User: The target is a DUF2188 domain-containing protein from an unclassified Planctomycetota bacterium: MAERATYHVVTGEGAGWNVTQENSGQVVGSHRTKTEAILQGRDLARTHEYCLLVVHDRQGGLEKQYTYGRHPRPSPASNSGE
The starting design is an antibody Fv: VH: QVQLQESGPGLVAPSQSLSITCTVSGFSLTDYDVNWVRQPPGKGLEWLGMISRGGSTYYNSALKSRLSISKDNSKSQVFLKMNSLHTDDTARYYCARSLAGTIDYWGQGTTVTVSS VL: DIVLTQSPASLSASVGETVTITCRASGNVGDDLAWYQQKQGKSPQLLVYYAEILADGVPSRFSGSGSGTQYSLKINSLQPDDFGSYYCQHTYVFPFTFGGGTKLEIK

Structure prediction before any mutation:
Amino acid sequence: MAERATYHVVTGEGAGWNVTQENSGQVVGSHRTKTEAILQGRDLARTHEYCLLVVHDRQGGLEKQYTYGRHPRPSPASNSGE
Amino acid sequence: QVQLQESGPGLVAPSQSLSITCTVSGFSLTDYDVNWVRQPPGKGLEWLGMISRGGSTYYNSALKSRLSISKDNSKSQVFLKMNSLHTDDTARYYCARSLAGTIDYWGQGTTVTVSS
Amino acid sequence: DIVLTQSPASLSASVGETVTITCRASGNVGDDLAWYQQKQGKSPQLLVYYAEILADGVPSRFSGSGSGTQYSLKINSLQPDDFGSYYCQHTYVFPFTFGGGTKLEIK
Repeated sequence: MAERATYHVVTGEGAGWNVTQENSGQVVGSHRTKTEAILQGRDLARTHEYCLLVVHDRQGGLEKQYTYGRHPRPSPASNSGE
Repeated sequence: QVQLQESGPGLVAPSQSLSITCTVSGFSLTDYDVNWVRQPPGKGLEWLGMISRGGSTYYNSALKSRLSISKDNSKSQVFLKMNSLHTDDTARYYCARSLAGTIDYWGQGTTVTVSS
Repeated sequence: DIVLTQSPASLSASVGETVTITCRASGNVGDDLAWYQQKQGKSPQLLVYYAEILADGVPSRFSGSGSGTQYSLKINSLQPDDFGSYYCQHTYVFPFTFGGGTKLEIK
């Protein structure tokens, strides 16, 4: 079974937003806007062979879920050859 | 507050080189990519290139022989150099932050006029 | 290179109207498509990303849609503040090209 990673976009401190890694609970990024958090979450998710990005609303409910496989072409953020 | 600010020469003669500095604040150049985009007067946006957080560079196909992008992470500065200028290179030049190619913050832009 | 063709190149409309701007890609760009708004004399601003997600602070009268090679930006109930130019951009493969733009003017 291919290993699946999962990141969550959730509320952070104050009006901010965090990107968290599901298994560890680690906050991998903190952002002032939801846009910034979603952009980072997708950037991270596309580095994995199989990854979910789960976006929550301010009340903690599920808003949207995205599934990613490894992107077949370089992306600016996920190009590990850097 | 995320900010990007371009500083350039204003007026440059044809055949010379253009150098523009983008100074950033509110984020680290090790965490985000920076794009260069230009806009000739009254015209649309043209992507010039990008330097990734890891330092890899990517360029507009038509311009890559004349373009060089570099950065200094410790000074929070990104640099654009363009050689062999033509009057058609007259434009407002922007630097812009991105993740996964999507630009979330733009600089104010700086106007460069290429005129003899 | 993937070429993005926007239409119309310019558009006049009245306050309160609904307008639609299109962006056609010469190859599949998936959901790696963004829309930027540029008001007269200002820097562009992110409006829509991943084809359909509104950036923070963008009014809900804006909506993005599309996939593959066909994308649209719809503005319901056009307001005076919506004047300016609109650009699509793909981020599927390098180079990350922009569409030619659509200038939206009040009638």
How does it sit on the target?

Model: The structures and binding effects here are all predictions; none of these binders has been made or tested. Numbering is sequential along each chain. Binder residues are marked heavy or light, and the rest are the target's.

The Fv lies along a target helix. Heavy L99, heavy T102, light Y49 and light Y50 surround L39, while light D56 hydrogen-bonds to K34 and T35 at the helix's start. Salt bridges flank this core: heavy R53 with D43, heavy R97 with E36, light D31 with R42, light D32 with R42 and R46, and light E52 with K64.

User: What does the swap light D32->E do?

Model: Predicted binding is about the same. The longer glutamate keeps the salt bridges to R42 and R46 and also reaches R73, to no evident benefit. The starting design remains the running best.

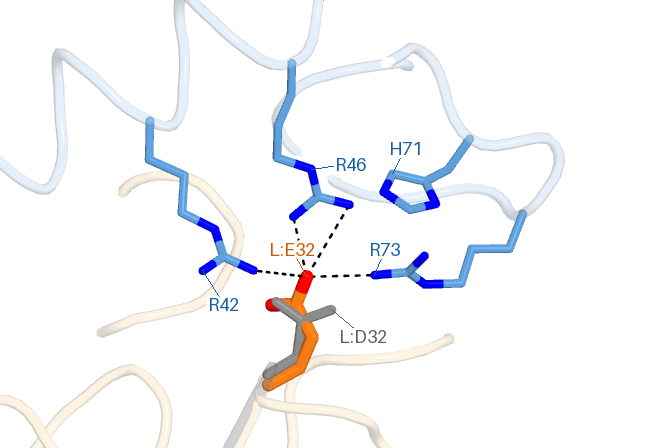
Light D32->E, with the old side chain gray, the new one orange, and target R42, R46, H71 and R73 blue. Throughout, dashed lines are the polar contacts of just the one model drawn; the text follows the consensus of the predictions, so the two can differ.

User: And light D32->E/E52->D?

Model: This mutant is expected to be a weaker binder, so neither swap is kept. Light E32 again adds contact with R73, and the shorter light D52 still pairs with K64. With the salt bridges intact, the contacts don't explain the drop.

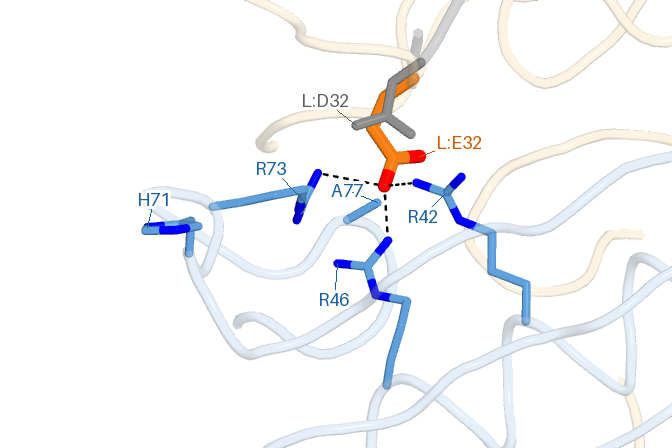
Light D32->E among target R42, R46, H71, R73 and A77.

User: What about heavy Y105->D/light F96->Y?

Model: A weaker binder than the start is expected. Heavy Y105 rests against E36, and aspartate there puts like charges side by side, which may repel. Light Y96 grazes P76, where phenylalanine has no steady contact, and the pose moves, so neither swap can be blamed alone.

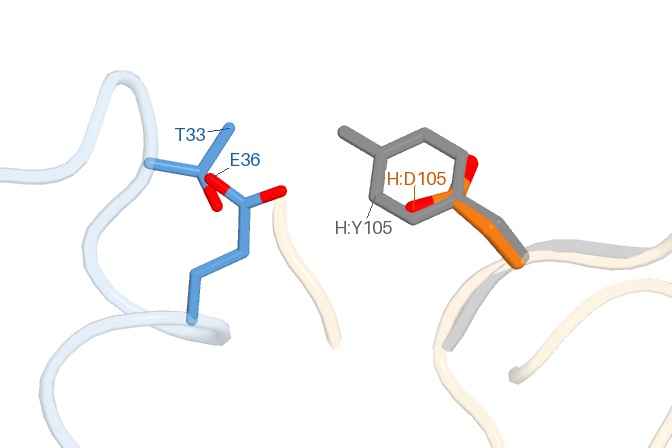
Heavy Y105->D with target T33 and E36.

User: How does heavy R53->S/light Y92->E fare?

Model: It is expected to be a weaker binder, leaving the start as the running best. Heavy S53, short and neutral, loses the salt bridge to D43. Light 92 trades a faint touch on H71 for faint ones on P74, S75 and P76, and light I53 gains contact with Y66. The lost bridge is a plausible cause, though this mutant doesn't isolate it.

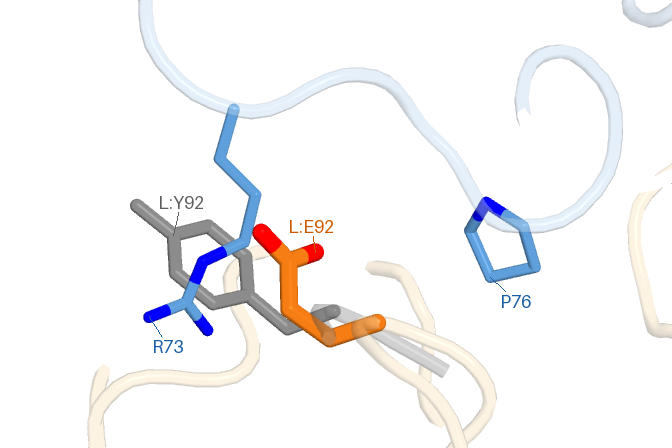
Light Y92->E with target R73 and P76.

User: What happens with heavy S56->G/light F96->W?

Model: This one is expected to be a stronger binder, and it becomes the running best. The larger ring of light W96 lies against P76, a contact phenylalanine doesn't hold, and aromatic faces generally suit proline. Heavy 56 merely brushes G81 instead of E82. The pose also adjusts: heavy A100 meets R42, light I53 meets I38 and Y66, and heavy Y105 stops resting against E36. Either swap, or both, could be responsible.

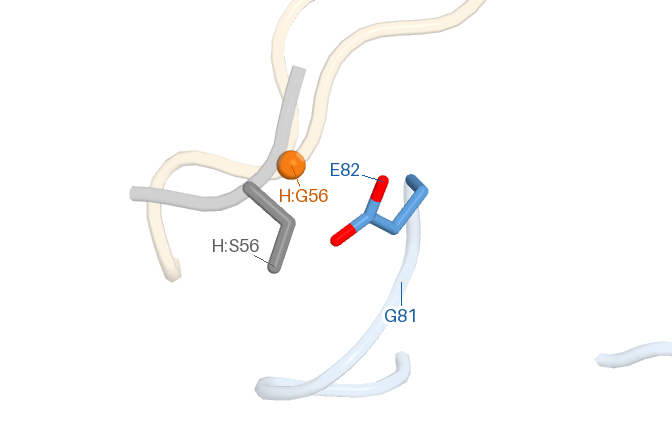
Heavy S56->G with target G81 and E82.

User: On that design, what does heavy Y58->H/light T91->S give?

Model: A stronger binder is expected, so both swaps join the running best. Heavy Y58 leans on G81, whereas histidine has no lasting target contact, and light 91 has none before or after. The contacts leave this gain unexplained.

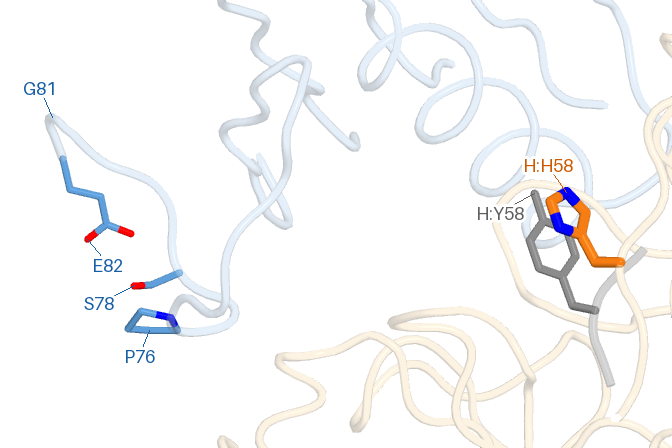
Heavy Y58->H with target P76, S78, G81 and E82.

User: And heavy T102->V/light D32->E?

Model: Expected binding is level with the running best, and neither swap is carried forward. Valine, similar in shape to threonine, keeps the contact with L39. Light E32 retains R42 and R46, adding a salt bridge to R73 and a hydrogen bond to S78, without a net gain.

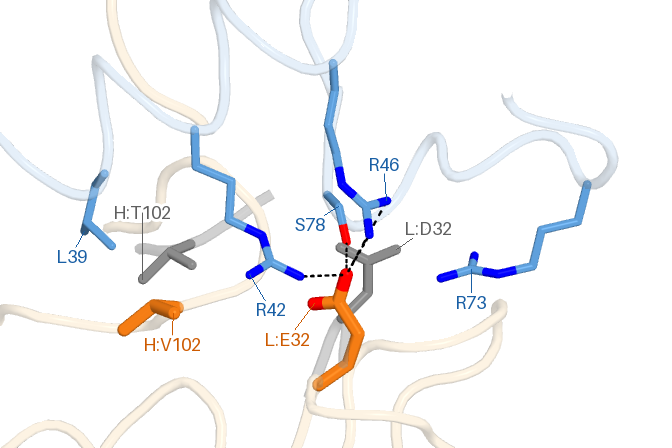
Light D32->E/heavy T102->V with target L39, R42, R46, R73 and S78.

User: What does heavy Y105->F do?

Model: The mutant is predicted to bind about as well, so tyrosine stays. In the running best, heavy Y105 hydrogen-bonds to E36. Phenylalanine lacks the hydroxyl and only skims that residue, which suggests the bond contributes little.

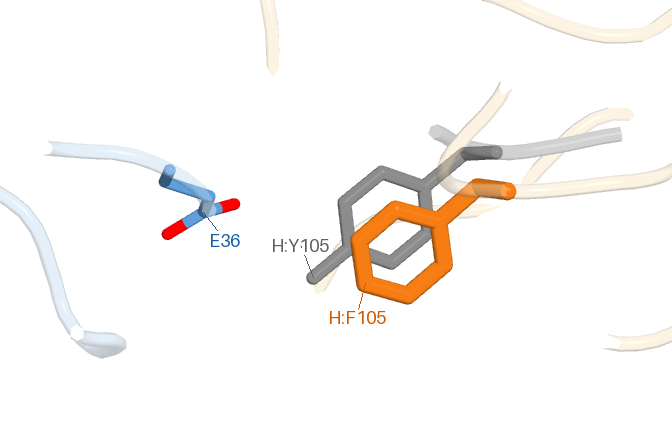
Heavy Y105->F beside target E36.

User: How about light Y92->G?

Model: No real change in binding is expected, and the running best stands. Light Y92 only brushes R73 and P74, and glycine only brushes P76. The ring seems to bear little load in this design.

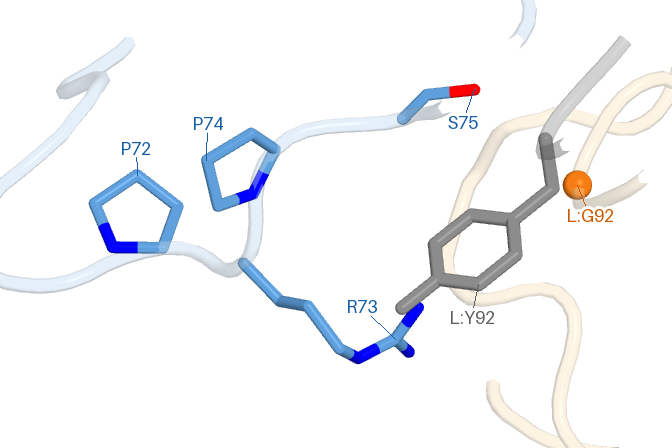
Light Y92->G with target P72, R73, P74 and S75.

User: What comes of light D56->N?

Model: It is expected to be a weaker binder and is set aside. Aspartate nestles against T33 and K34, hydrogen-bonding to the backbone of K34 and T35 and to the T35 side chain. Asparagine keeps only the T33 contact and the bond from its own backbone to T35. A helix's first turn exposes backbone NH groups, and a carboxylate probably caps them better than a neutral amide does.

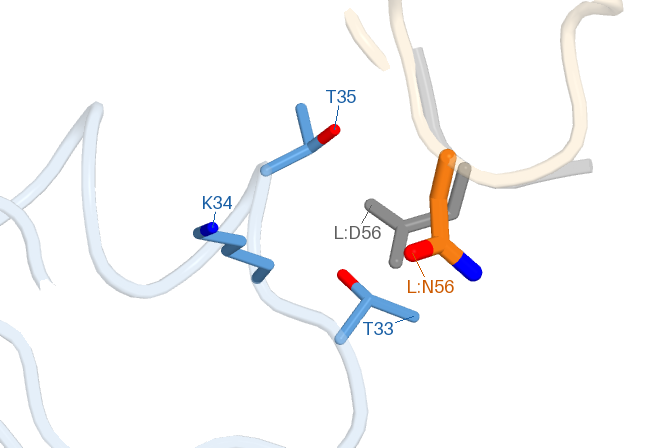
Light D56->N with target T33, K34 and T35.

User: What about light D32->E alone on the current running best?

Model: Predicted binding is essentially unchanged, so aspartate stays. Glutamate adds R73 to its partners R42 and R46, while light Y50 loses contact with I38. Either acid appears to serve here.

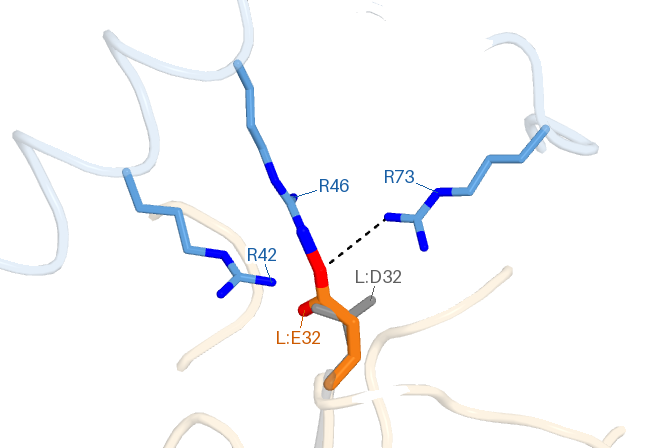
Light D32->E with target R42, R46 and R73, the old binder overlaid on the new pose.

User: And light E52->D alone?

Model: An equally strong binder is expected, and the swap isn't kept. Both acids form the salt bridge to K64. Each half of light D32->E/E52->D is thus tolerated alone on this design, so that pair's drop may reflect the combination or the earlier background.

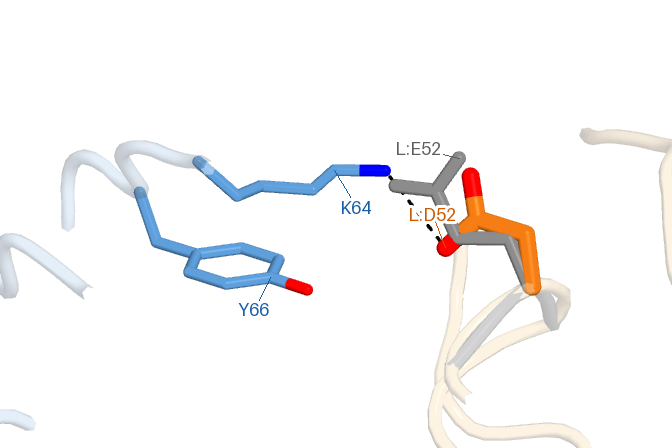
Light E52->D with target K64 and Y66, the old binder overlaid on the new pose.

User: What does light Y50->D give?

Model: This mutant is expected to be a much weaker binder, so tyrosine stays. Its ring covers I38, L39 and R42. Aspartate stays against R42, forms a salt bridge with it and hydrogen-bonds to Y68, but leaves I38 and L39. Heavy T102 gains a hydrogen bond to R42, while light D31 loses its bridge there and light I53 parts from I38. New polar contacts apparently can't replace the cover over this hydrophobic patch.

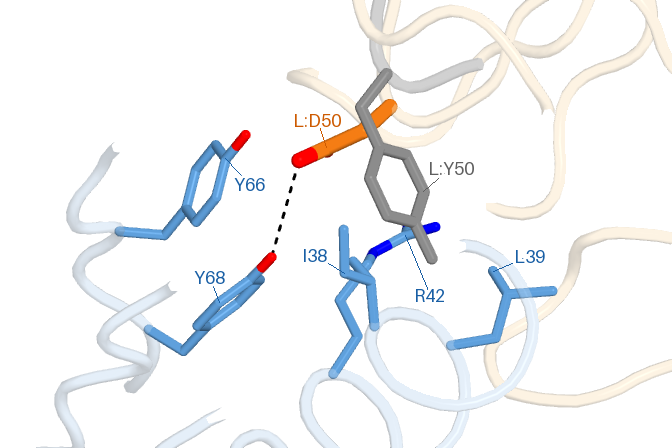
Light Y50->D with target I38, L39, R42, Y66 and Y68.

User: How does light D56->L fare?

Model: A far weaker binder is expected, and the running best holds. The mutant can't be placed reliably on the target, so its contacts are unknown. Leucine's side chain cannot make aspartate's hydrogen bonds to K34 and T35, which fits the idea that capping the helix matters.

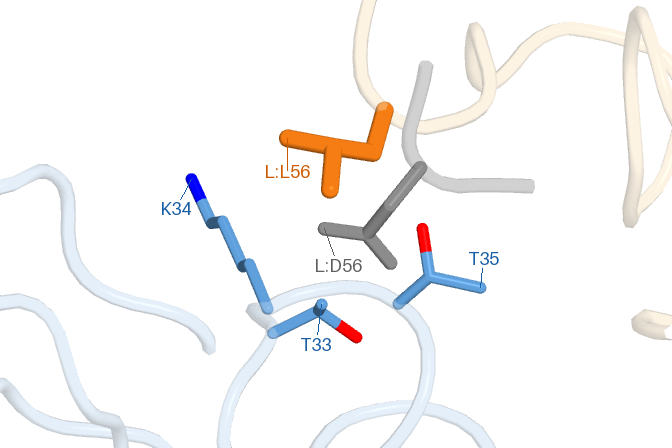
Light D56->L with target T33, K34 and T35.

User: What about heavy L99->Y?

Model: It is expected to be a much weaker binder and is dropped. Leucine fits against L39, Q40 and D43 in the middle of the interface. With tyrosine the predicted pose is too uncertain to read, but the bulkier, stiffer ring may not fit that space.

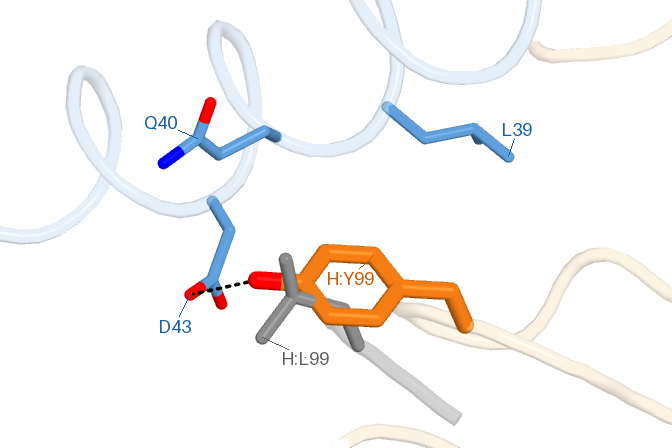
Heavy L99->Y with target L39, Q40 and D43.

User: And heavy R53->K?

Model: The mutant is expected to be a stronger binder and becomes the running best. Lysine keeps arginine's salt bridge to D43, and the Fv settles differently. Its smaller charged tip may allow a better fit, though the contact itself doesn't explain the gain.

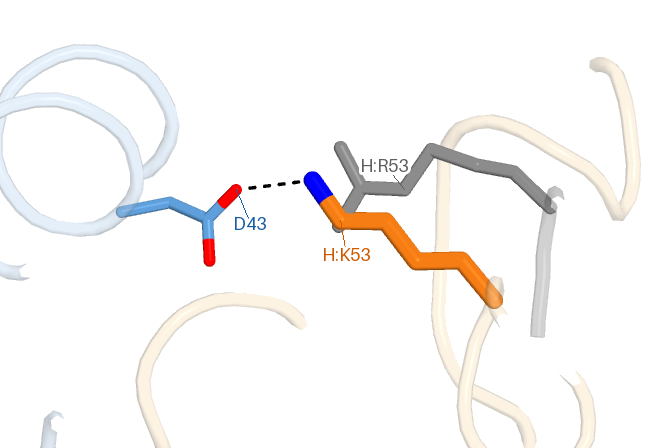
Heavy R53->K beside target D43.

User: Which design is best overall?

Model: The one carrying heavy R53->K/S56->G/Y58->H and light T91->S/F96->W. It is expected to be a much stronger binder than the start, and its interface is predicted with confidence.
Its sequence is: VH: QVQLQESGPGLVAPSQSLSITCTVSGFSLTDYDVNWVRQPPGKGLEWLGMISKGGGTHYNSALKSRLSISKDNSKSQVFLKMNSLHTDDTARYYCARSLAGTIDYWGQGTTVTVSS VL: DIVLTQSPASLSASVGETVTITCRASGNVGDDLAWYQQKQGKSPQLLVYYAEILADGVPSRFSGSGSGTQYSLKINSLQPDDFGSYYCQHSYVFPWTFGGGTKLEIK

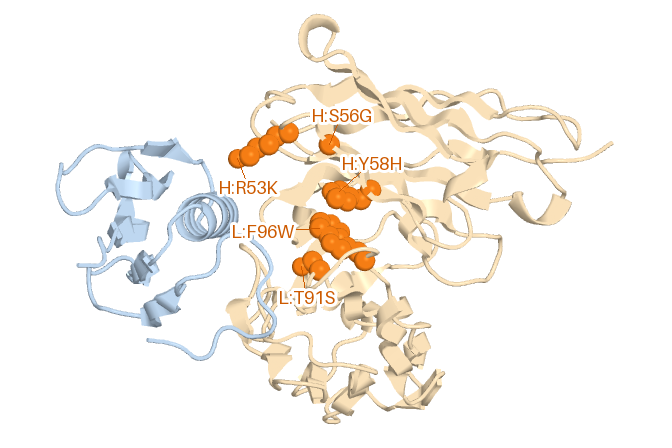
The whole final complex, with the target pale blue, the binder pale orange and the side chains that differ from the start as orange spheres.

User: What does this target want from a binder?

Model: The predictions favor close hydrophobic cover around I38 and L39, with leucine at heavy 99 and tyrosine at light 50, supported by light Y49, light I53 and threonine or valine at heavy 102. They also favor aspartate at light 56 to cap the helix at K34 and T35.

Around that core they favor complementary charges: a positive residue at heavy 53 for D43, preferably lysine, heavy R97 for E36, and acids at light 31, 32 and 52 for R42, R46 and K64. Heavy G56 with light W96, and heavy H58 with light S91, are favored as pairs, with their separate roles unresolved. The ring at light 92 and the hydroxyl at heavy 105 look dispensable.

The predictions argue against tyrosine at heavy 99, an acid in place of the light 50 ring, and a neutral residue at light 56. Less certainly, since the evidence comes from paired swaps, they also argue against removing the charge at heavy 53, placing an acid at heavy 105 beside E36, or changing the lengths of the acids at light 32 and 52 together.